The surface this nanobody covers on its target, a DUF2188 domain-containing protein from Saccharopolyspora, takes in part of a helix, neighbouring strands and their connecting loops. It mixes exposed hydrophobic side chains with charged ones, notably arginines. All structures and binding outcomes here are computed, with no affinity measurements behind them.

Target sequence: MSVLHVVPAERIGDGWKVVGADAAERRVPCQADAVEDACLELRYEGGEVVIHDLRGRVRDKRTVRPG

Starting nanobody: QVQLVESGGGLVQAGGSLRLSCAASGRISSDGGFGWFRQAPGKEREFVAVVKTSGGDTDYAHSVKGRFTISRDNAKNTVYLQMNSLKPEDTAVYYCAVEREISSGIYDIYWGQGTQVTVSS

In silico complex, binder last:
């Protein structure tokens, strides 16, 4: 099962990151867009999007069903 | 939009104390975090302390536990960081941060402009 993480970026002002097991990493200005991008990336294979809060702790998870 | 105004930074001798304040304008989430991060030159952002806007739960980075205390004033939409027993290692720009829910289950983080804290030995 593929898992993507939506986390705050390491630098103040750099927005959010989508981080996956394949080391692909991209930055997105807001969490909403980051979550949408993560869900779209998993649209065929399915998986889980793990959403983190401002301190880096897990807040929520979204299951993406295989398409 | 949330705007954050920080104050209270400055230069202090090791062992001294400072109190930071951050006032939020605009709507903030009742279940989000409101707190402080810091960033020293050439380093990544470091979590310092947070209080949940609902329920008052607090959490601290290990490096500051016992020395720093976060508190809030709900009526003023303000959070405070009391920093005691300061060390040169605490030198950084301190940033206030708050979470606001922008849609169901989706939050953005709003950051203040930063306030410099310099601890001399």
């Amino acid at each position: 099962m593929s898992v993507l993480h939506v986390v705050p970026a390491e630098r103040i002002g750099d927005g959010w990151k989508v981080v996956g097991a394949d080391a692909a990493e991209r930055r997105v200005p807001c969490q909403a867009d980051a979550v949408e991008d993560a869900c779209l990336e998993l649209r065929y294979e399915g998986g889980e999007v793990v959403i983190h809060d401002l301190r880096g702790r897990v807040r929520d998870k979204r299951t993406v069903r295989p398409g | 939009q949330v705007q954050l105004v920080e104050s209270g930074g400055g230069l202090v001798q090791a062992g001294g104390s400072l109190r930071l304040s951050c006032a939020a304008s605009g709507r903030i989430s009742s279940d989000g975090g409101f707190g402080w991060f810091r960033q020293a030159p050439g380093k990544e952002r470091e979590f310092v302390a947070v209080v949940k806007t609902s329920g008052g739960d607090t959490d601290y980075a290990h490096s500051v536990k016992g020395r720093f205390t976060i508190s809030r004033d709900n009526a003023k939409n303000t959070v405070y960081l009391q920093m005691n027993s300061l060390k040169p290692e605490d030198t950084a720009v301190y940033y206030c941060a708050v979470e606001r829910e922008i849609s169901s289950g989706i939050y953005d983080i709003y950051w203040g402009q930063g306030t410099q804290v310099t601890v001399s030995s």

Numbering is sequential along each chain, with no antibody scheme applied. At the outset, the binder's CDR3 lies against target Trp16, Gln31, Leu54 and Arg59, its CDR2 pairs with Arg55 and Arg57, and its framework covers Ile12 and Leu54. Each trial is compared with the template, the best design so far.

## Trial 1: Y107M

What does Y107M, in CDR3, do to binding?

Prediction: It is expected to reduce affinity. Binder Tyr107 rests against target Arg59 and hydrogen-bonds to Gln31 through its backbone. The methionine variant cannot be placed reliably, perhaps because a flexible chain lacks the flat face that a ring offers an arginine. The template stays.

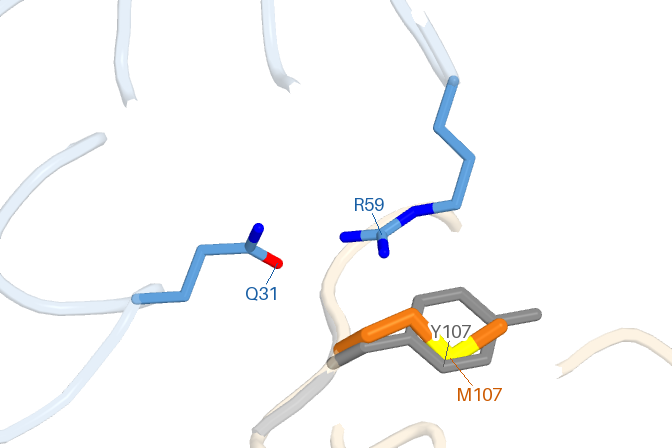
Y107M beside target Gln31 and Arg59, with the old side chain gray, the new one orange and target residues blue. In every panel, a dashed line is a polar contact in that particular model; only those that persist from model to model count as bonds in the text.

## Trial 2: E99D, S104G, I106S

How does CDR3 fare with E99D, S104G and I106S together?

Prediction: The set is expected to reduce affinity. Binder Glu99 forms a salt bridge with target Arg59 and hydrogen-bonds to the Leu54 backbone, Ser104's backbone bonds to Arg62, and Ile106 lies against the target helix. The variant's position is uncertain. Shorter reach, added flexibility or lost hydrophobic surface could each contribute, and none of the substitutions is kept.

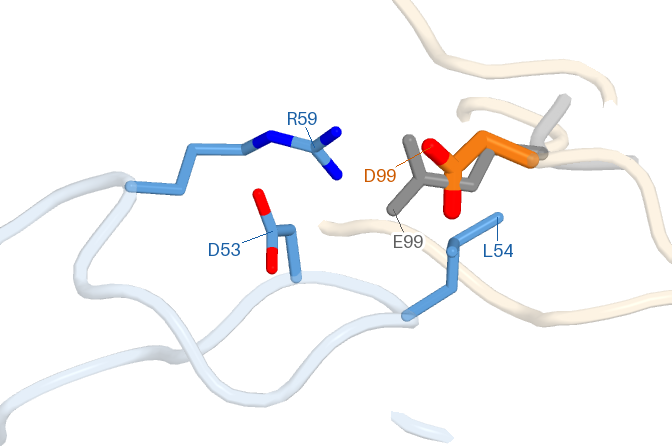
E99D near target Asp53, Leu54 and Arg59, with the variant superimposed on the template's pose.

## Trial 3: G105Y

What follows from placing a ring in CDR3 with G105Y?

Prediction: Affinity is expected to fall. Binder Gly105 only grazes target Gln31 and Arg62, and no dependable arrangement emerges with tyrosine. Glycine may allow a bend or close approach that a large side chain prevents, so it stays.

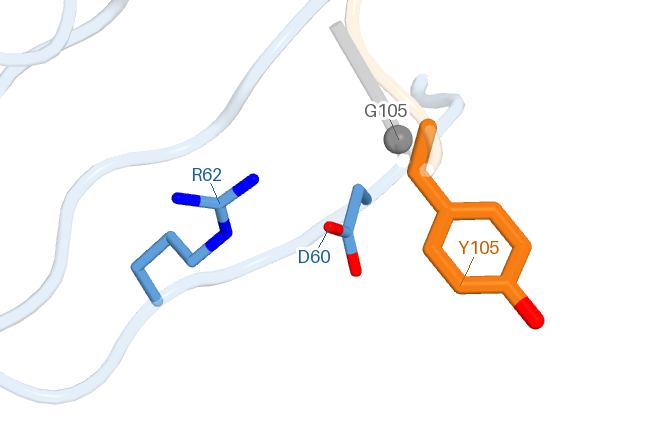
G105Y near target Asp60 and Arg62.

## Trial 4: I106Y

And what of a ring one position along, with I106Y?

Prediction: This substitution is expected to enhance affinity. Binder Tyr106 keeps isoleucine's contacts with Gln31, Ala32 and Val35 on the target helix and adds a hydrogen bond to Arg62. A ring with a polar tip plausibly suits a hydrophobic patch bordered by charges.

Elsewhere, binder Glu44 loses contact with the similarly charged target Glu10, and binder Arg45 alters its hydrogen bonding to that residue. This variant becomes the template.

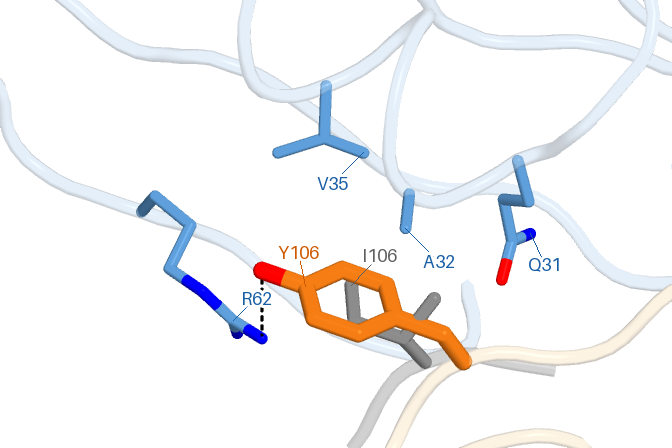
I106Y with target Gln31, Ala32, Val35 and Arg62.

## Trial 5: G32Y

How does the template respond to G32Y in CDR1?

Prediction: The change is expected to reduce affinity. Binder Gly32 has no persistent contact with the target, and the tyrosine variant gives no trustworthy complex. The contacts do not explain the result, and the template is unchanged.

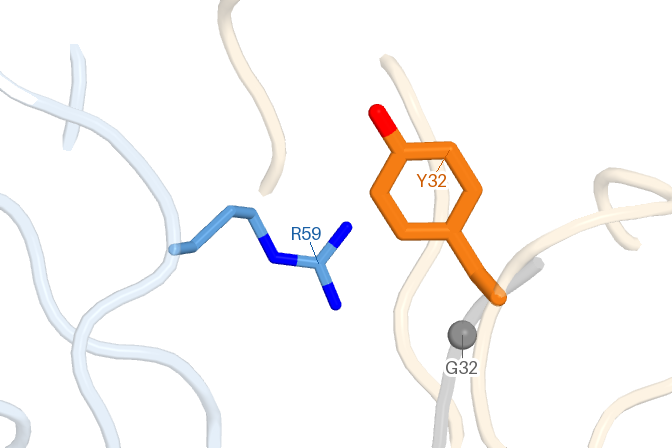
G32Y near target Arg59.

## Trial 6: I28T, G105L, Y107F

What happens when I28T in CDR1 joins G105L and Y107F in CDR3?

Prediction: Together they are expected to reduce affinity sharply. Binder Ile28 makes no lasting target contact, Gly105 brushes target Gln31, and Tyr107 meets Gln31 and Arg59. The variant's placement is unresolved. Leucine might crowd the loop at 105, but this trial cannot separate the three changes, and all are dropped.

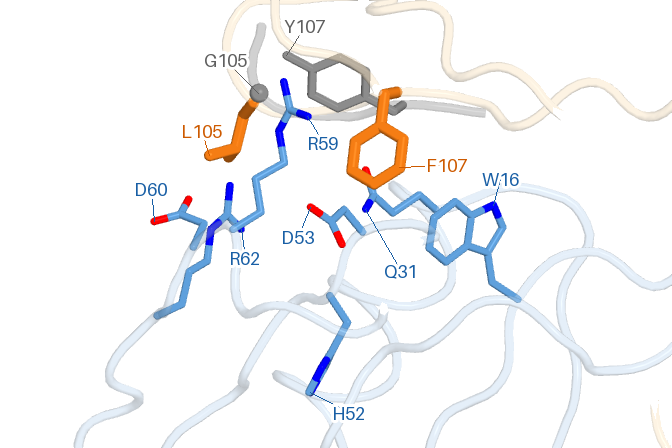
Y107F and G105L among target residues including Trp16, Gln31, Arg59 and Arg62.

## Trial 7: D59E, G105L, Y107F

What if G105L and Y107F come with D59E, in CDR2, instead?

Prediction: A large reduction in affinity is again expected. Binder Asp59 forms salt bridges with target Arg55 and Arg57. Glutamate preserves the charge, yet the model finds no convincing fit. Suspicion falls on the two CDR3 substitutions shared with the previous trial, without distinguishing between them. The template stands.

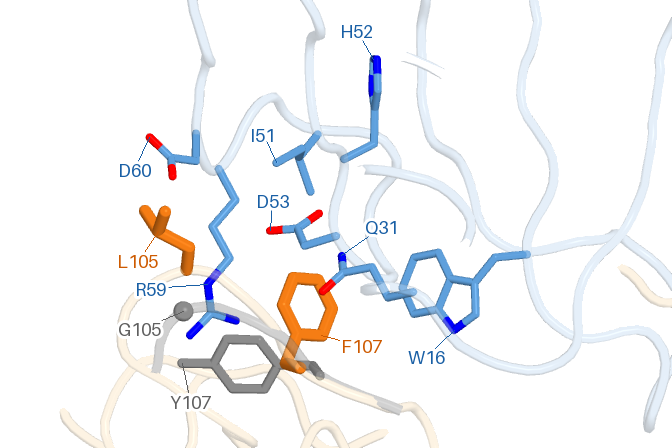
Y107F and G105L with target residues including Trp16, Gln31, Asp53 and Arg59.

## Trial 8: G32Y, D59E, Y107F

How do G32Y, D59E and Y107F behave together, one in each CDR?

Prediction: The combination is expected to enhance affinity. Binder Tyr32 now leans on target Arg59. Binder Glu59 keeps the salt bridges to Arg55 and Arg57, and its longer chain also lies against both. Phe107 retains tyrosine's contacts and adds target Trp16 and Asp53, so a ring without a hydroxyl may nestle there more easily.

The backbones of binder Asp31 and Gly105 gain hydrogen bonds to target Arg59 and Arg62, respectively. Meanwhile, binder Tyr106 and Asp108 lose contacts with target Gln31, and Glu99 sits near the like-charged target Asp53.

No single substitution can take the credit, and the earlier result for G32Y alone suggests that it depends on its partners. The contrast with trial 7 also points to G105L as the likely problem there. All three substitutions enter the template.

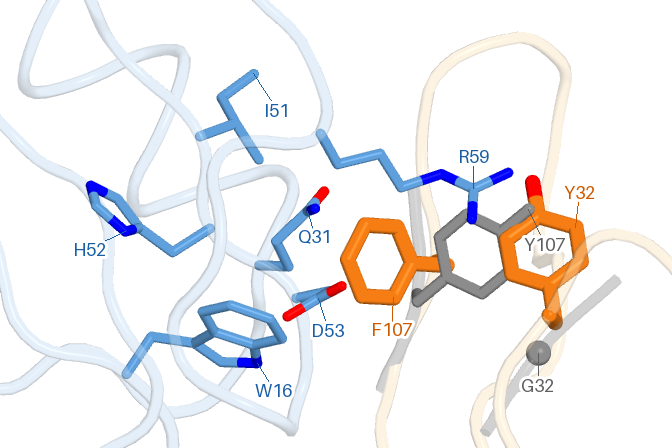
Y107F and G32Y around target Trp16, Gln31, Asp53 and Arg59.

## Trial 9: I109F

What is the effect of a larger hydrophobic residue in CDR3, with I109F?

Prediction: It is expected to reduce affinity greatly. Binder Ile109 fits among target Pro8, Trp16 and Leu54, whereas the phenylalanine variant has no well-defined position. This nonpolar hollow probably accommodates a branched chain better than a broad, rigid ring. Isoleucine is retained.

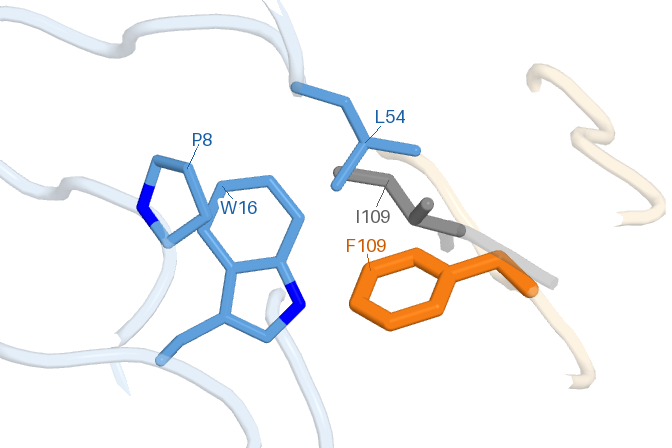
I109F beside target Pro8, Trp16 and Leu54.

## Trial 10: D31N, G33R, D108N

Where do D31N and G33R in CDR1, plus D108N in CDR3, lead?

Prediction: Expected affinity drops steeply. Binder Asp31 bonds through its backbone to target Arg59, Gly33 skims Leu54, and Asp108 hydrogen-bonds to Trp16. The variant cannot be located with confidence. Removing two acids and adding an arginine may suit this arginine-rich surface poorly, and bulk at 33 could also interfere. The set is discarded.

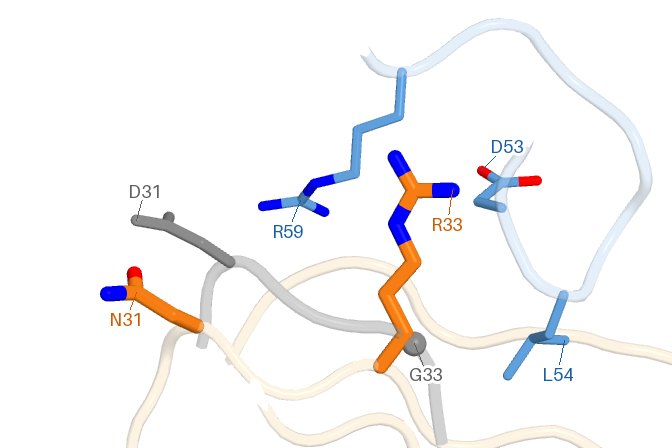
G33R and D31N near target Asp53, Leu54 and Arg59, with the variant overlaid on the template's pose.

## Trial 11: F107L

What does exchanging a ring for a branched chain, F107L, do in CDR3?

Prediction: The exchange is expected to reduce affinity substantially. Binder Phe107 touches target Trp16, Gln31, Asp53 and Arg59, and with leucine the binding geometry is uncertain. Taken with the methionine result, this suggests that the site needs an aromatic shape as well as hydrophobicity. Phenylalanine stays.

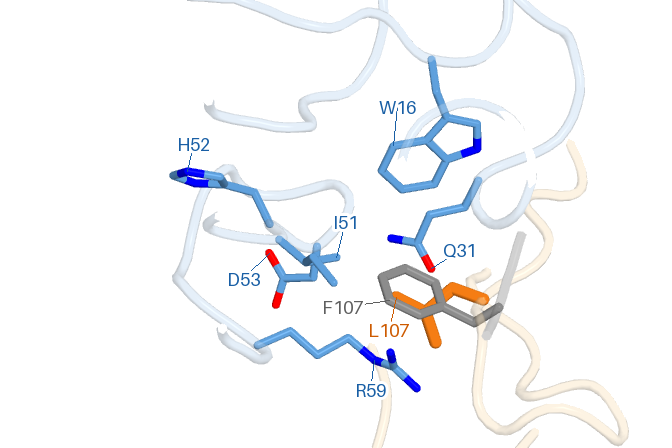
F107L among target residues including Trp16, Gln31, Asp53 and Arg59.

## Trial 12: D108F

How is D108F received at the next CDR3 position?

Prediction: A major loss of affinity is expected. Binder Asp108 accepts a hydrogen bond from target Trp16, which a phenylalanine side chain cannot do. The variant yields no reliable complex, so the missing acceptor, the added bulk or both may matter. The template is kept.

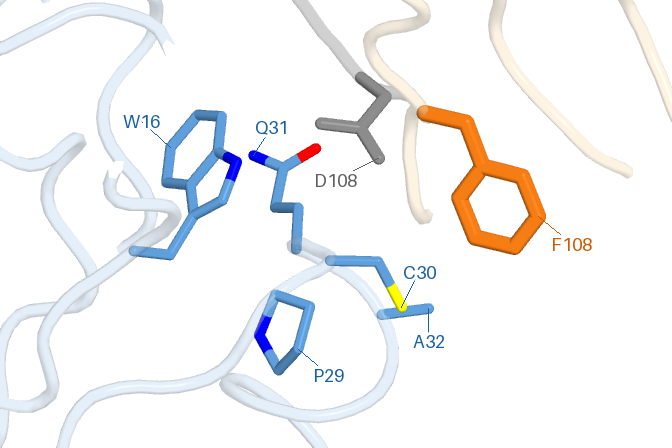
D108F near target Trp16, Pro29, Cys30, Gln31 and Ala32.

## Trial 13: D31N, V50T, Y106Q

What comes of combining D31N, V50T and Y106Q across the three CDRs?

Prediction: These substitutions are expected to reduce affinity markedly. Binder Asp31 makes its backbone bond to target Arg59, and Val50 lightly touches Leu54. In this template, Tyr106 covers target Ala32 and Val35 and hydrogen-bonds to Glu36. The variant's contacts cannot be read reliably. Losing the ring is a plausible cause, though not an isolated one, and nothing is carried forward.

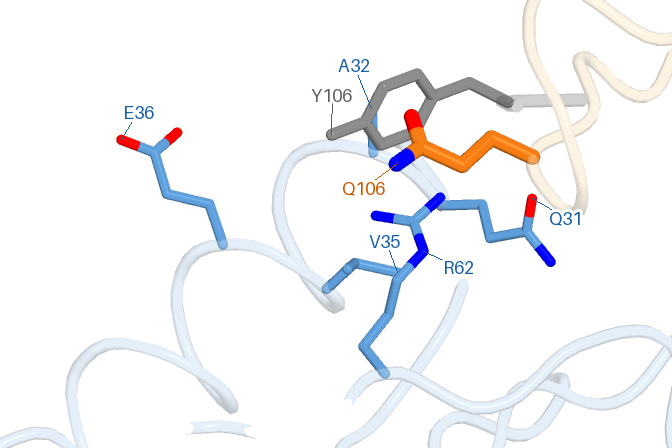
Y106Q beside target Gln31, Ala32, Val35, Glu36 and Arg62.

## Trial 14: Y32E, K52R, E99M

What results from Y32E in CDR1, K52R in CDR2 and E99M in CDR3?

Prediction: Much weaker binding is expected. Binder Tyr32 rests on target Arg59, while Lys52 pairs with Asp53 but lies near the positive Arg59. Binder Glu99 contacts target Leu54 and hydrogen-bonds to its backbone. Methionine would remove the like-charge pairing with Asp53, but also give up that bond. With no credible placement for the variant, the cause remains open and the template holds.

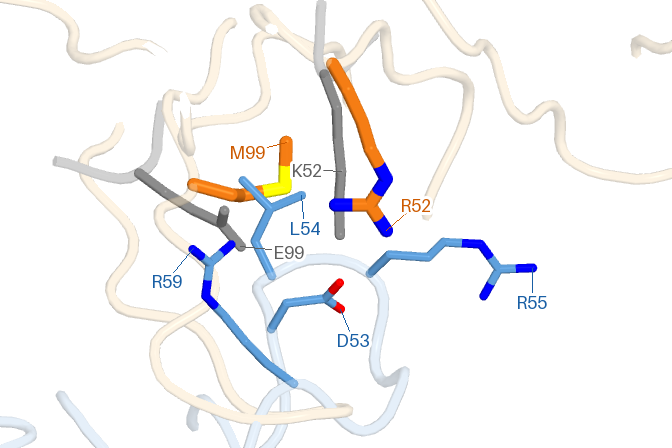
E99M and K52R near target Asp53, Leu54, Arg55 and Arg59, with the variant superimposed on the template's pose.

## Trial 15: Y106L

How does Y106L fare as a lone CDR3 substitution?

Prediction: It is expected to reduce affinity considerably. Leucine could in principle cover target Ala32 and Val35, but it cannot reproduce tyrosine's hydrogen bond to Glu36, and the modelled complex is doubtful. As the comparison with isoleucine suggests, this site seems to prefer a broad ring with a polar tip. Tyr106 remains.

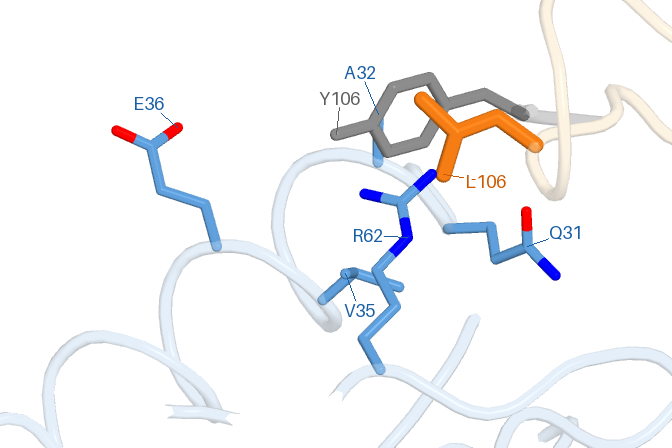
Y106L with target Gln31, Ala32, Val35, Glu36 and Arg62.

## Trial 16: Y32E

What does Y32E do by itself in CDR1?

Prediction: Alone, it is expected to reduce affinity by a wide margin. Although opposite in charge to target Arg59, binder Glu32 makes no sustained contact with the target. Other contacts go too: binder Asp31 with Arg59, Tyr106 with Glu36, and Phe107 with Trp16. In this template, the ring at 32 appears to steady the surrounding interface, and it is kept.

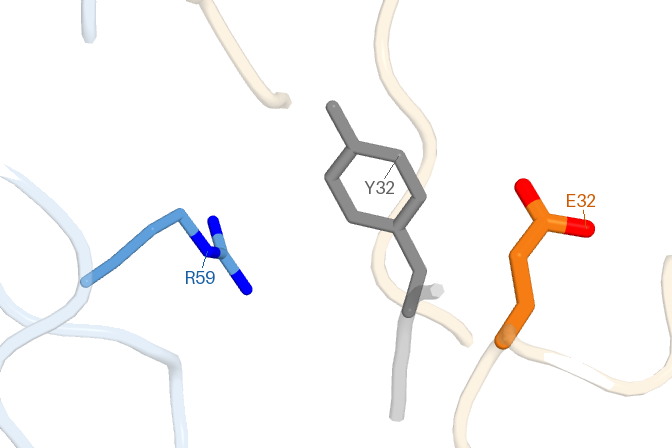
Y32E beside target Arg59.

## Trial 17: D108E

What does lengthening a CDR3 acid with D108E bring?

Prediction: The longer side chain is expected to enhance affinity. Binder Glu108 preserves the hydrogen bond to target Trp16, adds contact with Cys30, and restores the bond to the Gln31 backbone that was lost in trial 8. The extra methylene probably lets it reach both partners. This variant becomes the template.

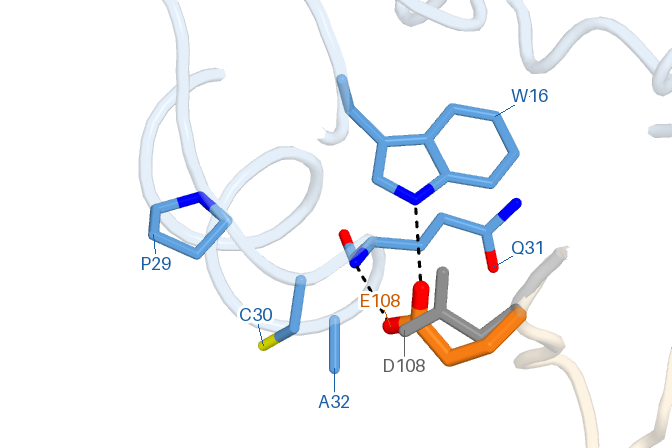
D108E among target Trp16, Pro29, Cys30, Gln31 and Ala32.

## Trial 18: A97K, G105Y, I109V

How do A97K, G105Y and I109V act together in CDR3?

Prediction: They are expected to reduce affinity severely. In the template, binder Ala97 grazes target Leu54, Gly105's backbone bonds to Arg62, and Ile109 sits against Pro8, Trp16 and Leu54.

The variant adopts a different pose. Lys97 bonds to the backbone of target Gly67, Tyr105 lies against target Asp33, Glu36, Asp37 and Leu40, and Val109 has no stable partner. These new contacts apparently fail to replace the original fit, though no one substitution can be blamed. The template is retained.

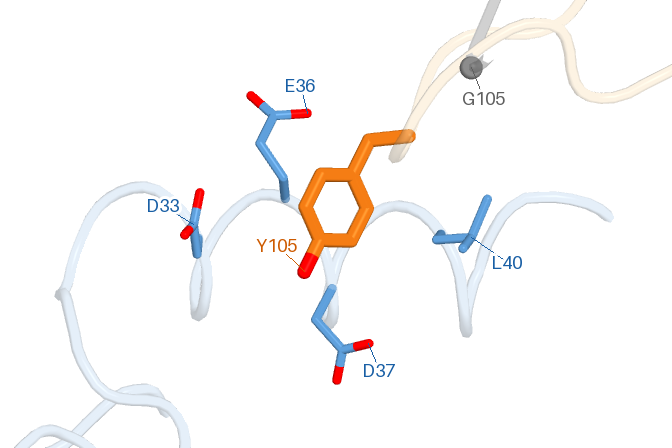
G105Y near target Asp33, Glu36, Asp37 and Leu40, with the template overlaid on the variant's pose.

## What the target wants from a binder

The best design comes from trial 17 and carries G32Y, D59E, I106Y, Y107F and D108E. It is expected to bind far more strongly than the starting nanobody, although confidence in its modelled interface is only moderate.

Final nanobody: QVQLVESGGGLVQAGGSLRLSCAASGRISSDYGFGWFRQAPGKEREFVAVVKTSGGDTEYAHSVKGRFTISRDNAKNTVYLQMNSLKPEDTAVYYCAVEREISSGYFEIYWGQGTQVTVSS

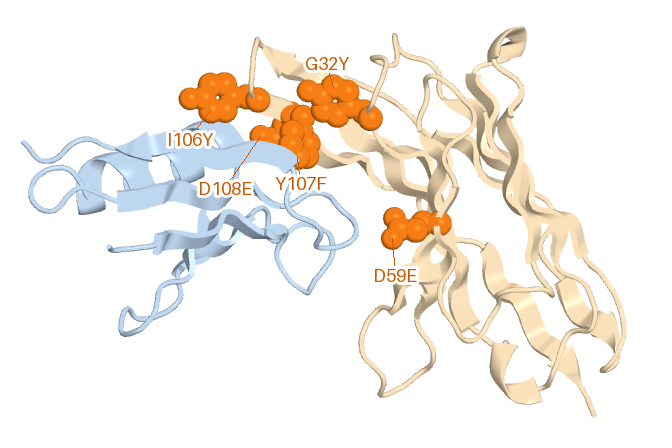
The whole final complex, with the target pale blue, the binder pale orange and the side chains that differ from the start shown as orange spheres.

The predictions favor a closely fitted CDR3. Small, flexible Gly105 brings its backbone to target Arg62. Tyr106 covers Ala32 and Val35, although its hydrogen bonds vary between models and are absent from the final one. An aromatic ring at 107 meets target Trp16 and Arg59, a long acid at 108 links Trp16 and the Gln31 backbone, and Ile109 fits among Pro8, Trp16 and Leu54.

Outside that stretch, they favor binder Tyr32 against target Arg59, at least alongside Glu59 and Phe107, and an acid at binder position 59 facing Arg55 and Arg57. Binder Glu99 and Phe37 contact target Leu54, Phe47 meets Arg55, and Arg45, Tyr95 and Trp111 cover Ile12, though none of these is tested singly.

The predictions argue against bulk at 105, aliphatic replacements for the rings at 106 and 107, phenylalanine at 108 or 109, and glutamate in place of Tyr32. On this surface, they favor complementary charge where the side chain also has the shape and reach to meet its partner.